# Side-chain recognition between a nanobody and an HTH-like protein

The target was the HTH-like domain-containing protein from Eubacteriales.

Target sequence: MTDMELAEILRSMYENARRNEAVCQVNLFGILYAKELQSSGCTIKHIVELSGIQSGYVSEISKGIKLSRYVVPRGDRE

Starting nanobody, numbered sequentially along the chain: QVQLVESGGGLVQAGGSLRLSCAASGFTSSINTMAWYRQAPGKEREWVAAINVPNGSPRYADSVKGRFTISRDNAKNTVYLQMNSLKPEDTAVYYCNVLAQGYDGRYTPYWGQGTQVTVSA

Backbone model:
Amino acid sequence: MTDMELAEILRSMYENARRNEAVCQVNLFGILYAKELQSSGCTIKHIVELSGIQSGYVSEISKGIKLSRYVVPRGDRE
Amino acid sequence: QVQLVESGGGLVQAGGSLRLSCAASGFTSSINTMAWYRQAPGKEREWVAAINVPNGSPRYADSVKGRFTISRDNAKNTVYLQMNSLKPEDTAVYYCNVLAQGYDGRYTPYWGQGTQVTVSA
Repeated sequence: MTDMELAEILRSMYENARRNEAVCQVNLFGILYAKELQSSGCTIKHIVELSGIQSGYVSEISKGIKLSRYVVPRGDRE
Repeated sequence: QVQLVESGGGLVQAGGSLRLSCAASGFTSSINTMAWYRQAPGKEREWVAAINVPNGSPRYADSVKGRFTISRDNAKNTVYLQMNSLKPEDTAVYYCNVLAQGYDGRYTPYWGQGTQVTVSA
């Protein structure tokens, strides 16, 4: 998965988030794509720059990557 | 099953226009993003433009802003790239790209086979 593909996914999750859940989606991106982000050879800062979202979200993605060791996103509704 | 078919490429003189189309079929989940990339000989594939499907918001690479317009037919899963004021530097194979969400909440990128655009001086 390329840096632009990851950036486009991040942008889509951020832009289409439910009201007041944009930061949650940024964190969730880090959880869902932790393996790709760690193996991509690209920095999180670069991914954020390519996506066009605020640079302040780098730490939130990093938090999501760390959380991926401890959580599994839900596979169903509810 | 999933199929992305690009069309509209060809040979055009500098200053001319082309309109690319990409028809998406076979998707069982909703499409979130449709995009165009291009690859010139000896270069890496580069992002050109994208459209966010839920709200229709377009984005462009700086090298094509003001010259290219991405649009989508909501009734069909078809994305268009209107290319105006073409330059020889725009010569490349143009690829359609689609991001569709799977059941696990992850997005999967899908790629077309590409259509050649050649801009002669």

All structures and binding effects described here were computed, and none was measured.

## Trial 1. p.Tyr107Phe

Binder Tyr107, in CDR3, lay against target Ile9 and Met13, and its backbone hydrogen-bonded to target Tyr33. With phenylalanine there, the nanobody was predicted to bind more tightly and became the reference, the design on which further mutations were made and judged.

Phe107 kept these contacts and also touched target Ser12. Removing the hydroxyl probably suited the ring to its largely nonpolar surroundings.

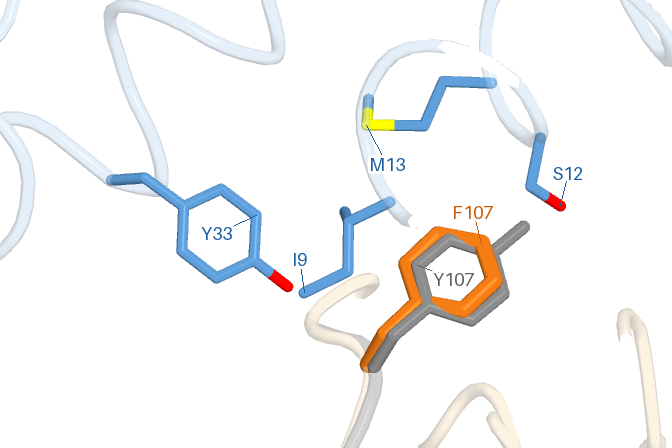
The p.Tyr107Phe site, with the old side chain in gray, the new one in orange, and target Ile9, Ser12, Met13 and Tyr33 in blue. In every panel, a dashed line is a polar contact in that particular model; a bond that most other predictions lack is treated as absent in the text.

## Trial 2. p.Pro54Phe

In the binder's CDR2, Pro54 rested on target Asn16. Phenylalanine was predicted to be tolerated, without clear benefit, and was not kept.

The new ring also rested on Asn16, so its extra bulk apparently found little to grip. Binder Asn52 lost its packing against target Glu15, and binder Asn55 its hydrogen bond to that residue, at no evident net cost.

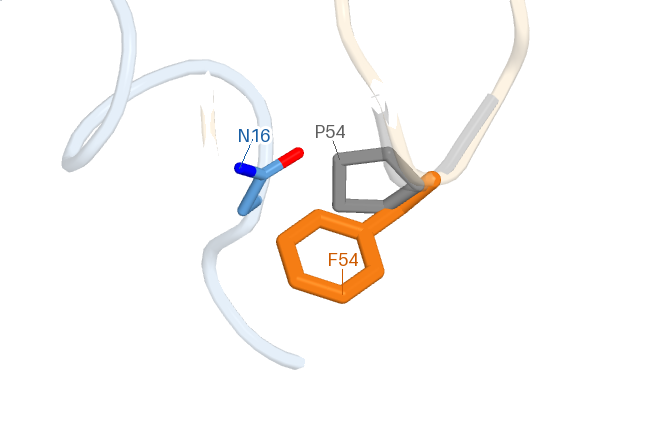
The p.Pro54Phe mutation beside target Asn16.

## Trial 3. p.Arg59Ala

Binder Arg59, in CDR2, formed a salt bridge with target Glu8 and lay against target Arg11 despite their like charges. Truncation to alanine gave a poorer predicted binder, and the reference stood.

Ala59 only grazed Arg11, and binder Asn52 and Asn55 lost contacts with target Glu15. Losing the salt bridge probably outweighed both the relief of charge repulsion and the new hydrogen bonds made by binder Asn32 and Trp47.

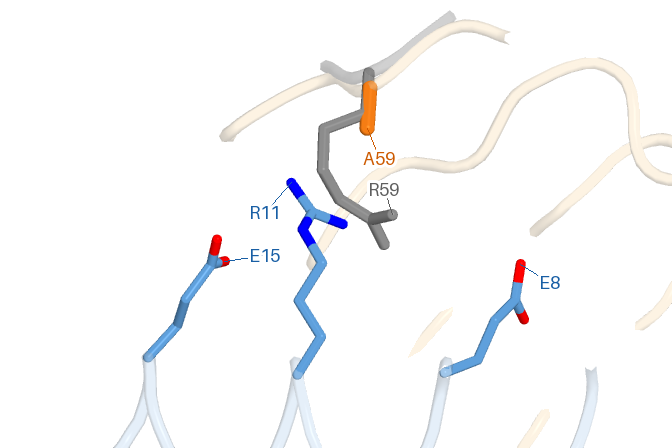
The p.Arg59Ala mutation with target Glu8, Arg11 and Glu15.

## Trial 4. p.Arg59Ile

The same arginine, paired with target Glu8 and lying alongside Arg11, was next changed to isoleucine. This variant was predicted to bind far more weakly and was discarded.

Ile59 still touched Arg11 but could form no salt bridge, and the neighboring contacts with target Glu15 again disappeared. Both replacements thus pointed to a need for the charge pair. The larger penalty here may have reflected the awkward fit of a branched, nonpolar group among charged residues.

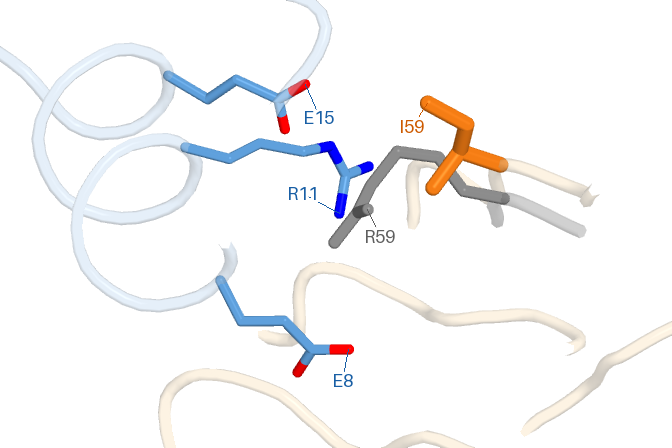
Target Glu8, Arg11 and Glu15 around the p.Arg59Ile site.

## Trial 5. p.Arg106Ile

From CDR3, binder Arg106 made a salt bridge with target Glu36, hydrogen-bonded to the backbone of target Leu32 and leaned on target Tyr33. Isoleucine was predicted to be damaging, so arginine stayed.

Ile106 offered only packing against Leu32. This part of the target seemed to favor a long side chain ending in a charged hydrogen-bond donor, which a short hydrocarbon cannot imitate.

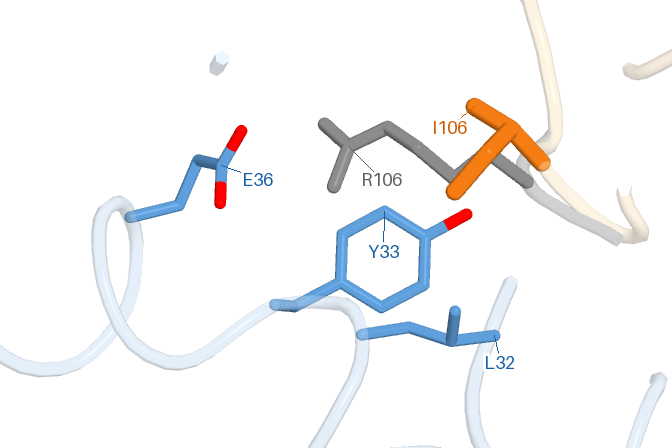
The p.Arg106Ile mutation with target Leu32, Tyr33 and Glu36.

## Trial 6. p.Leu99Tyr

Binder Leu99, in CDR3, sat against target Glu8 and Ile9. The tyrosine variant was predicted to bind more weakly and was set aside.

Tyr99 touched target Glu5 and Ile9. Binder Asn32 and Trp47 gained hydrogen bonds, while binder Phe107 lost contact with target Ser12. A large ring with a polar tip may have fitted this space less well than leucine, although the contacts revealed no clear cause.

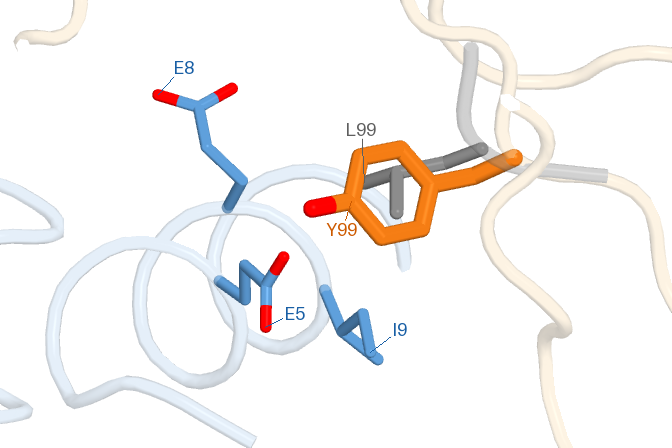
The p.Leu99Tyr mutation beside target Glu5, Glu8 and Ile9.

## Trial 7. p.Ser57Asn

Ser57, in the binder's CDR2, scarcely reached target Glu15. Asparagine made the nanobody a better predicted binder and joined Phe107 in the new reference.

Asn57 formed a hydrogen bond to Glu15. Its amide extends farther than a serine hydroxyl, and that added reach probably brought a donor within range of the carboxylate.

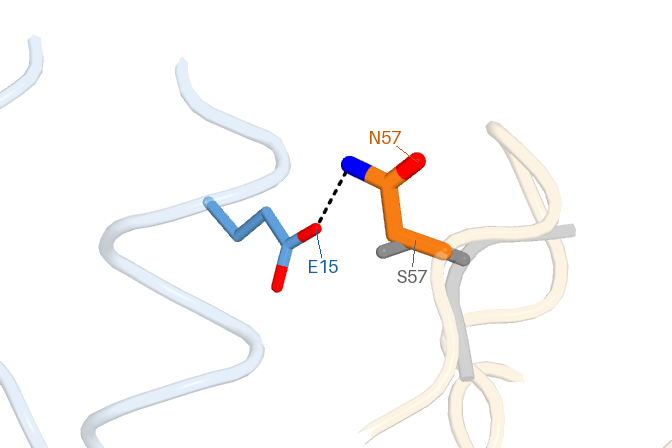
The p.Ser57Asn mutation and target Glu15.

## Trial 8. p.Ala50Leu

Binder Ala50, in CDR2, made only glancing contact with target Glu8. Leucine left predicted binding about the same and was not adopted.

Leu50 pressed against Glu8, and its surroundings rearranged. Among the changes, binder Thr33 gained contact with Glu8, binder Trp47 lost it, and binder Asn52 gave up a hydrogen bond to target Glu15. The gains and losses appeared to cancel.

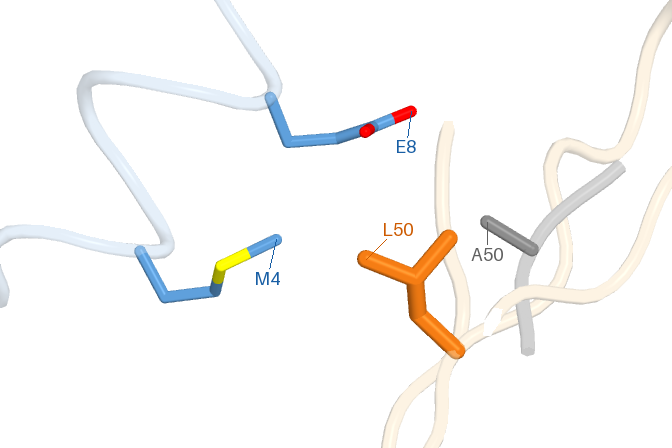
Target Met4 and Glu8 near the p.Ala50Leu site.

## Trial 9. p.Asn52Gln

In the reference, binder Asn52 of CDR2 lay against target Glu15 and hydrogen-bonded to both Glu15 and Asn16. Lengthening it to glutamine was predicted to be severely damaging, and the mutation was dropped.

Gln52 settled against target Ser12 without those bonds, and binder Asn57 also lost its bond to Glu15. Since the amide chemistry was unchanged, the likely problem was geometry: an extra methylene placed the group out of register with its partners.

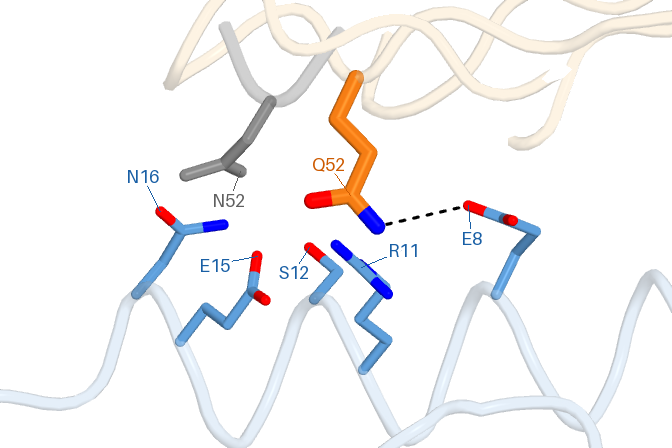
The p.Asn52Gln mutation with target Glu8, Arg11, Ser12, Glu15 and Asn16.

## Trial 10. p.Leu99Tyr

Tyrosine was tried again at binder position 99, now in a reference carrying Asn57, where leucine still touched target Glu8 and Ile9. The result was a poorer predicted binder, and leucine was retained.

This time Tyr99 kept both contacts and added target Glu5, while binder Trp47 gained a hydrogen bond to Glu8. Lost packing on Glu8 therefore could not explain both tyrosine results. An unfavorable fit of the ring remained plausible but unproven.

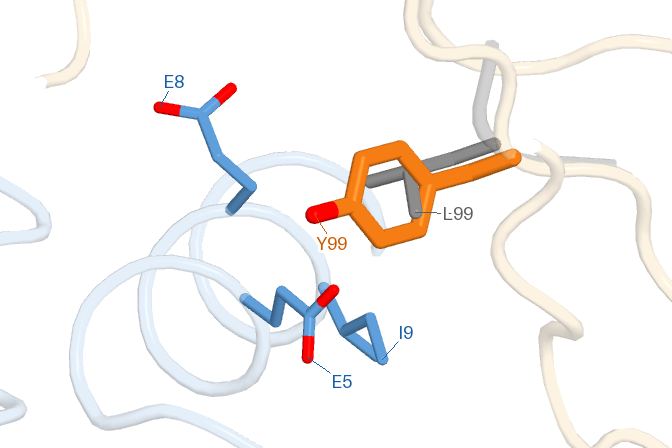
Target Glu5, Glu8 and Ile9 around the p.Leu99Tyr site.

## Trial 11. p.Tyr103Val

Binder Tyr103, in CDR3, shared a main-chain hydrogen bond with Asp76, in a loop of the target. The valine variant was predicted to bind about as tightly as the reference, which remained in place.

Val103 lacked that bond and merely brushed target Gly75 and Asp76. Neither the aromatic ring nor this link to the loop seemed to contribute much.

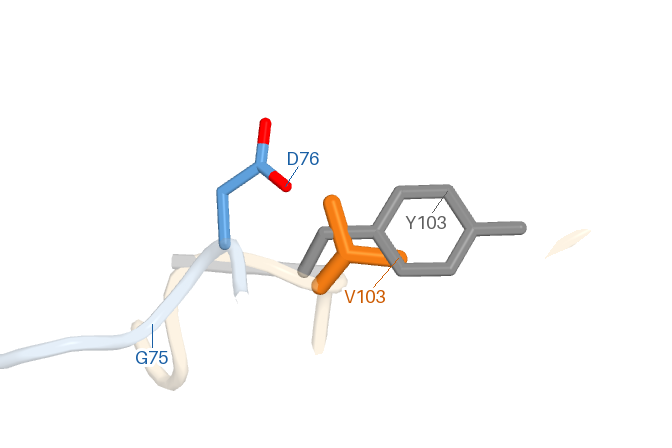
The p.Tyr103Val mutation beside target Gly75 and Asp76.

## Trial 12. p.Asp104Thr

The next CDR3 residue of the binder, Asp104, had only faint contact with target Leu32. Threonine was predicted to be tolerated but was not carried forward.

Thr104 remained at the fringe, just reaching target Leu32 and Arg74. With no close partner for either side chain, removing the negative charge presumably mattered little.

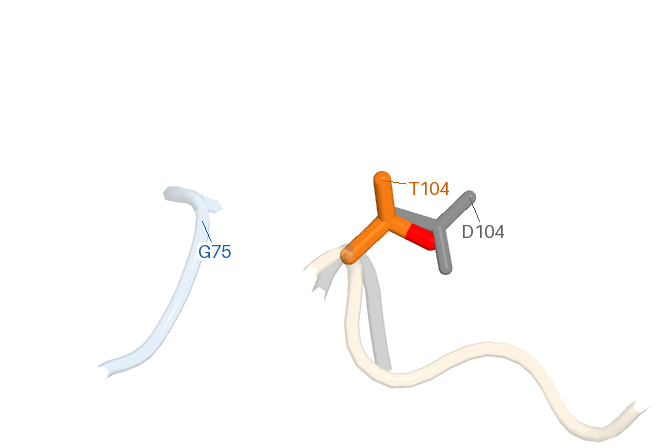
The p.Asp104Thr mutation near target Gly75.

## Trial 13. p.Pro109His

Toward the end of CDR3, binder Pro109 rested on target Glu5. Histidine was predicted to be advantageous and entered the reference alongside Asn57 and Phe107.

His109 kept that contact, reached target Ile9 and hydrogen-bonded to the backbone of Glu5. Elsewhere, binder Asn32 gained a bond to target Ser12, while binder Leu99 and Phe107 lost contact with target Glu8 and Ser12, respectively. The benefit probably arose because imidazole supplies both a flat packing surface and a donor, which proline lacks.

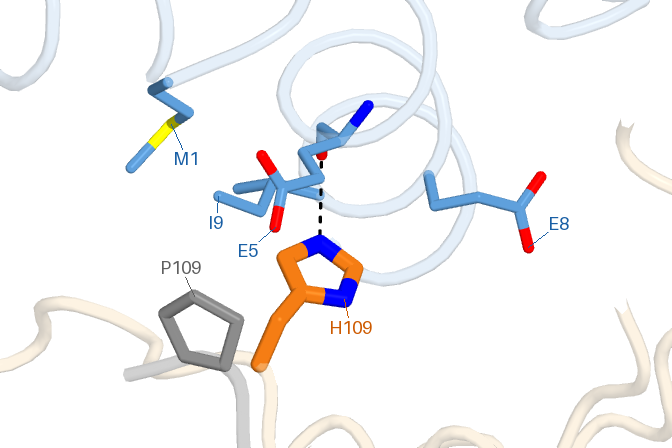
The p.Pro109His mutation with target Met1, Glu5, Glu8 and Ile9.

## Trial 14. p.Asn32Leu

Binder Asn32, in CDR1, was hydrogen-bonded to target Ser12. Exchanging it for leucine made little predicted difference, and the reference was unchanged.

The leucine side chain could not form that bond and only skimmed target Ser12 and Asn16. The bond had come and gone in earlier models, which was also consistent with a minor role.

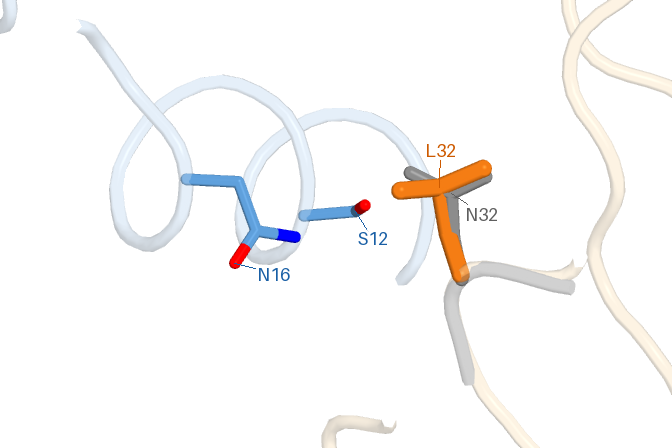
Target Ser12 and Asn16 beside the binder's p.Asn32Leu site.

## Trial 15. p.Asn55Tyr

In CDR2, binder Asn55 donated a hydrogen bond to target Glu15. Tyrosine produced a much poorer predicted binder and was rejected.

Tyr55 lay against target Asn16 instead. Binder Asn52 shifted its packing from Glu15 to Asn16, and although CDR1 gained hydrogen bonds, framework Tyr37 and Trp47 lost contact with target Met4 and Glu8, respectively. The Asn55 bond had vanished harmlessly in trial 2, so the wider disturbance from the bulky ring was the likelier cause.

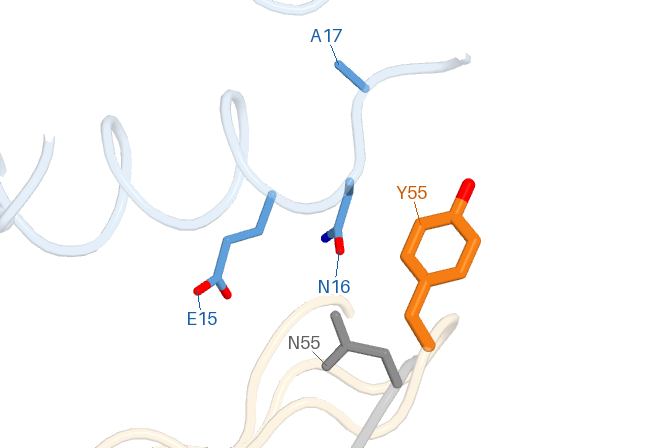
The p.Asn55Tyr mutation with target Glu15, Asn16 and Ala17.

## Trial 16. p.Pro54Ser

Binder Pro54, still resting on target Asn16, was changed to serine. The variant was neither a better nor a poorer predicted binder, and proline remained.

Ser54 made only marginal contact with Asn16. Together with the phenylalanine result, this suggested that neither proline's rigidity nor its packing was essential here.

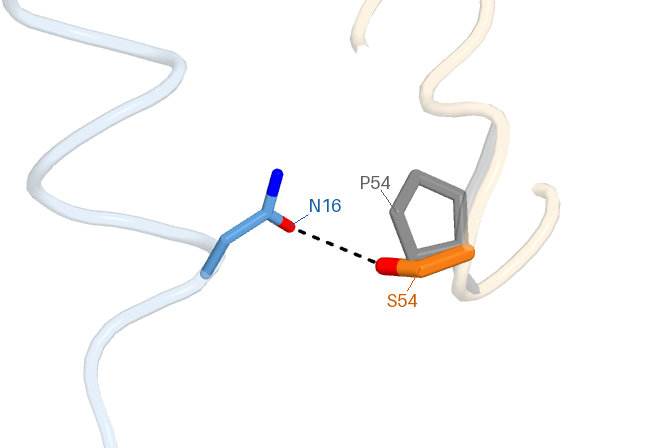
The p.Pro54Ser mutation and target Asn16.

## Trial 17. p.Asn52Tyr

Binder Asn52 now lay against target Glu15 and hydrogen-bonded to target Asn16. With tyrosine in its place, the nanobody was predicted to bind much more weakly, so asparagine was kept.

Tyr52 spread across target Arg11, Ser12 and Glu15 but made no bond to Asn16. Nearby hydrogen bonds rearranged, and binder Trp47 lost its packing against target Met4 and Glu8. As with glutamine, a larger residue seemed unable to reproduce the close polar fit of asparagine.

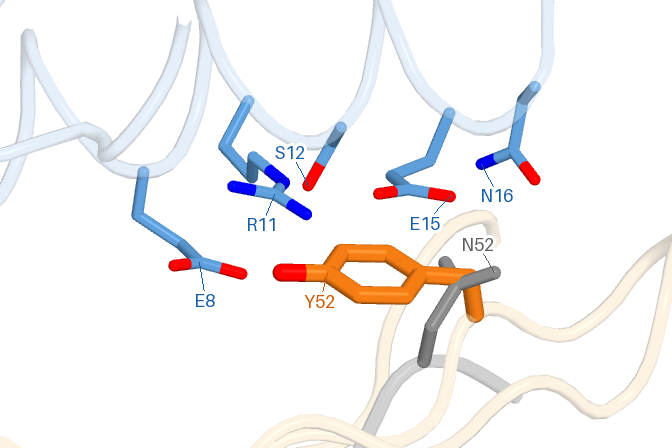
Target Glu8, Arg11, Ser12, Glu15 and Asn16 around the p.Asn52Tyr site.

## The final design and the target's preferences

The best design carried p.Ser57Asn + p.Tyr107Phe + p.Pro109His. It was predicted to bind far more tightly than the starting nanobody, and its interface was modelled with confidence.

Final sequence: QVQLVESGGGLVQAGGSLRLSCAASGFTSSINTMAWYRQAPGKEREWVAAINVPNGNPRYADSVKGRFTISRDNAKNTVYLQMNSLKPEDTAVYYCNVLAQGYDGRFTHYWGQGTQVTVSA

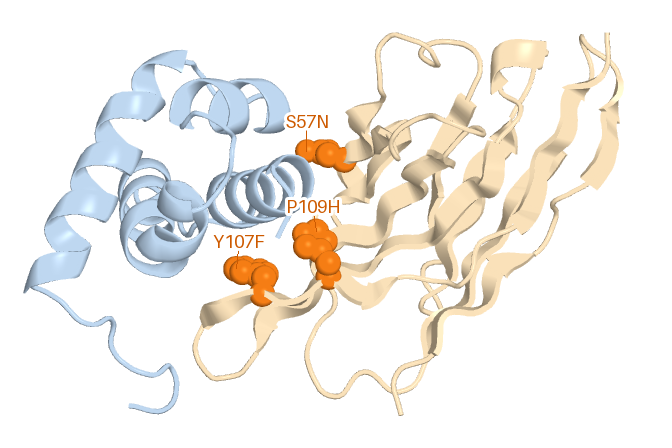
The final complex, with the target in pale blue, the binder in pale orange and the side chains that differ from the start as orange spheres.

Around target Ile9 and Met13, the predictions favored nonpolar packing, with phenylalanine at binder position 107 and leucine at 99 each preferred to tyrosine. Histidine at 109 extended this patch and bonded to the backbone of target Glu5. Binder framework residues Tyr37, Trp47 and Trp111 covered target Met4, Glu5 and Glu8, although their importance was not tested.

At the target's acidic residues, the predictions favored well-placed charges and donors: binder Arg59 for Glu8, binder Arg106 for Glu36, and compact asparagines at binder positions 52, 55 and 57 around Glu15 and its neighbor Asn16. Binder positions 32, 50, 54, 103 and 104 accepted the replacements tried without clear gain. The changes to avoid, by these predictions, were nonpolar substitutes for either arginine, tyrosine at 99, and larger side chains at 52 or 55, including even the conservative step to glutamine at 52.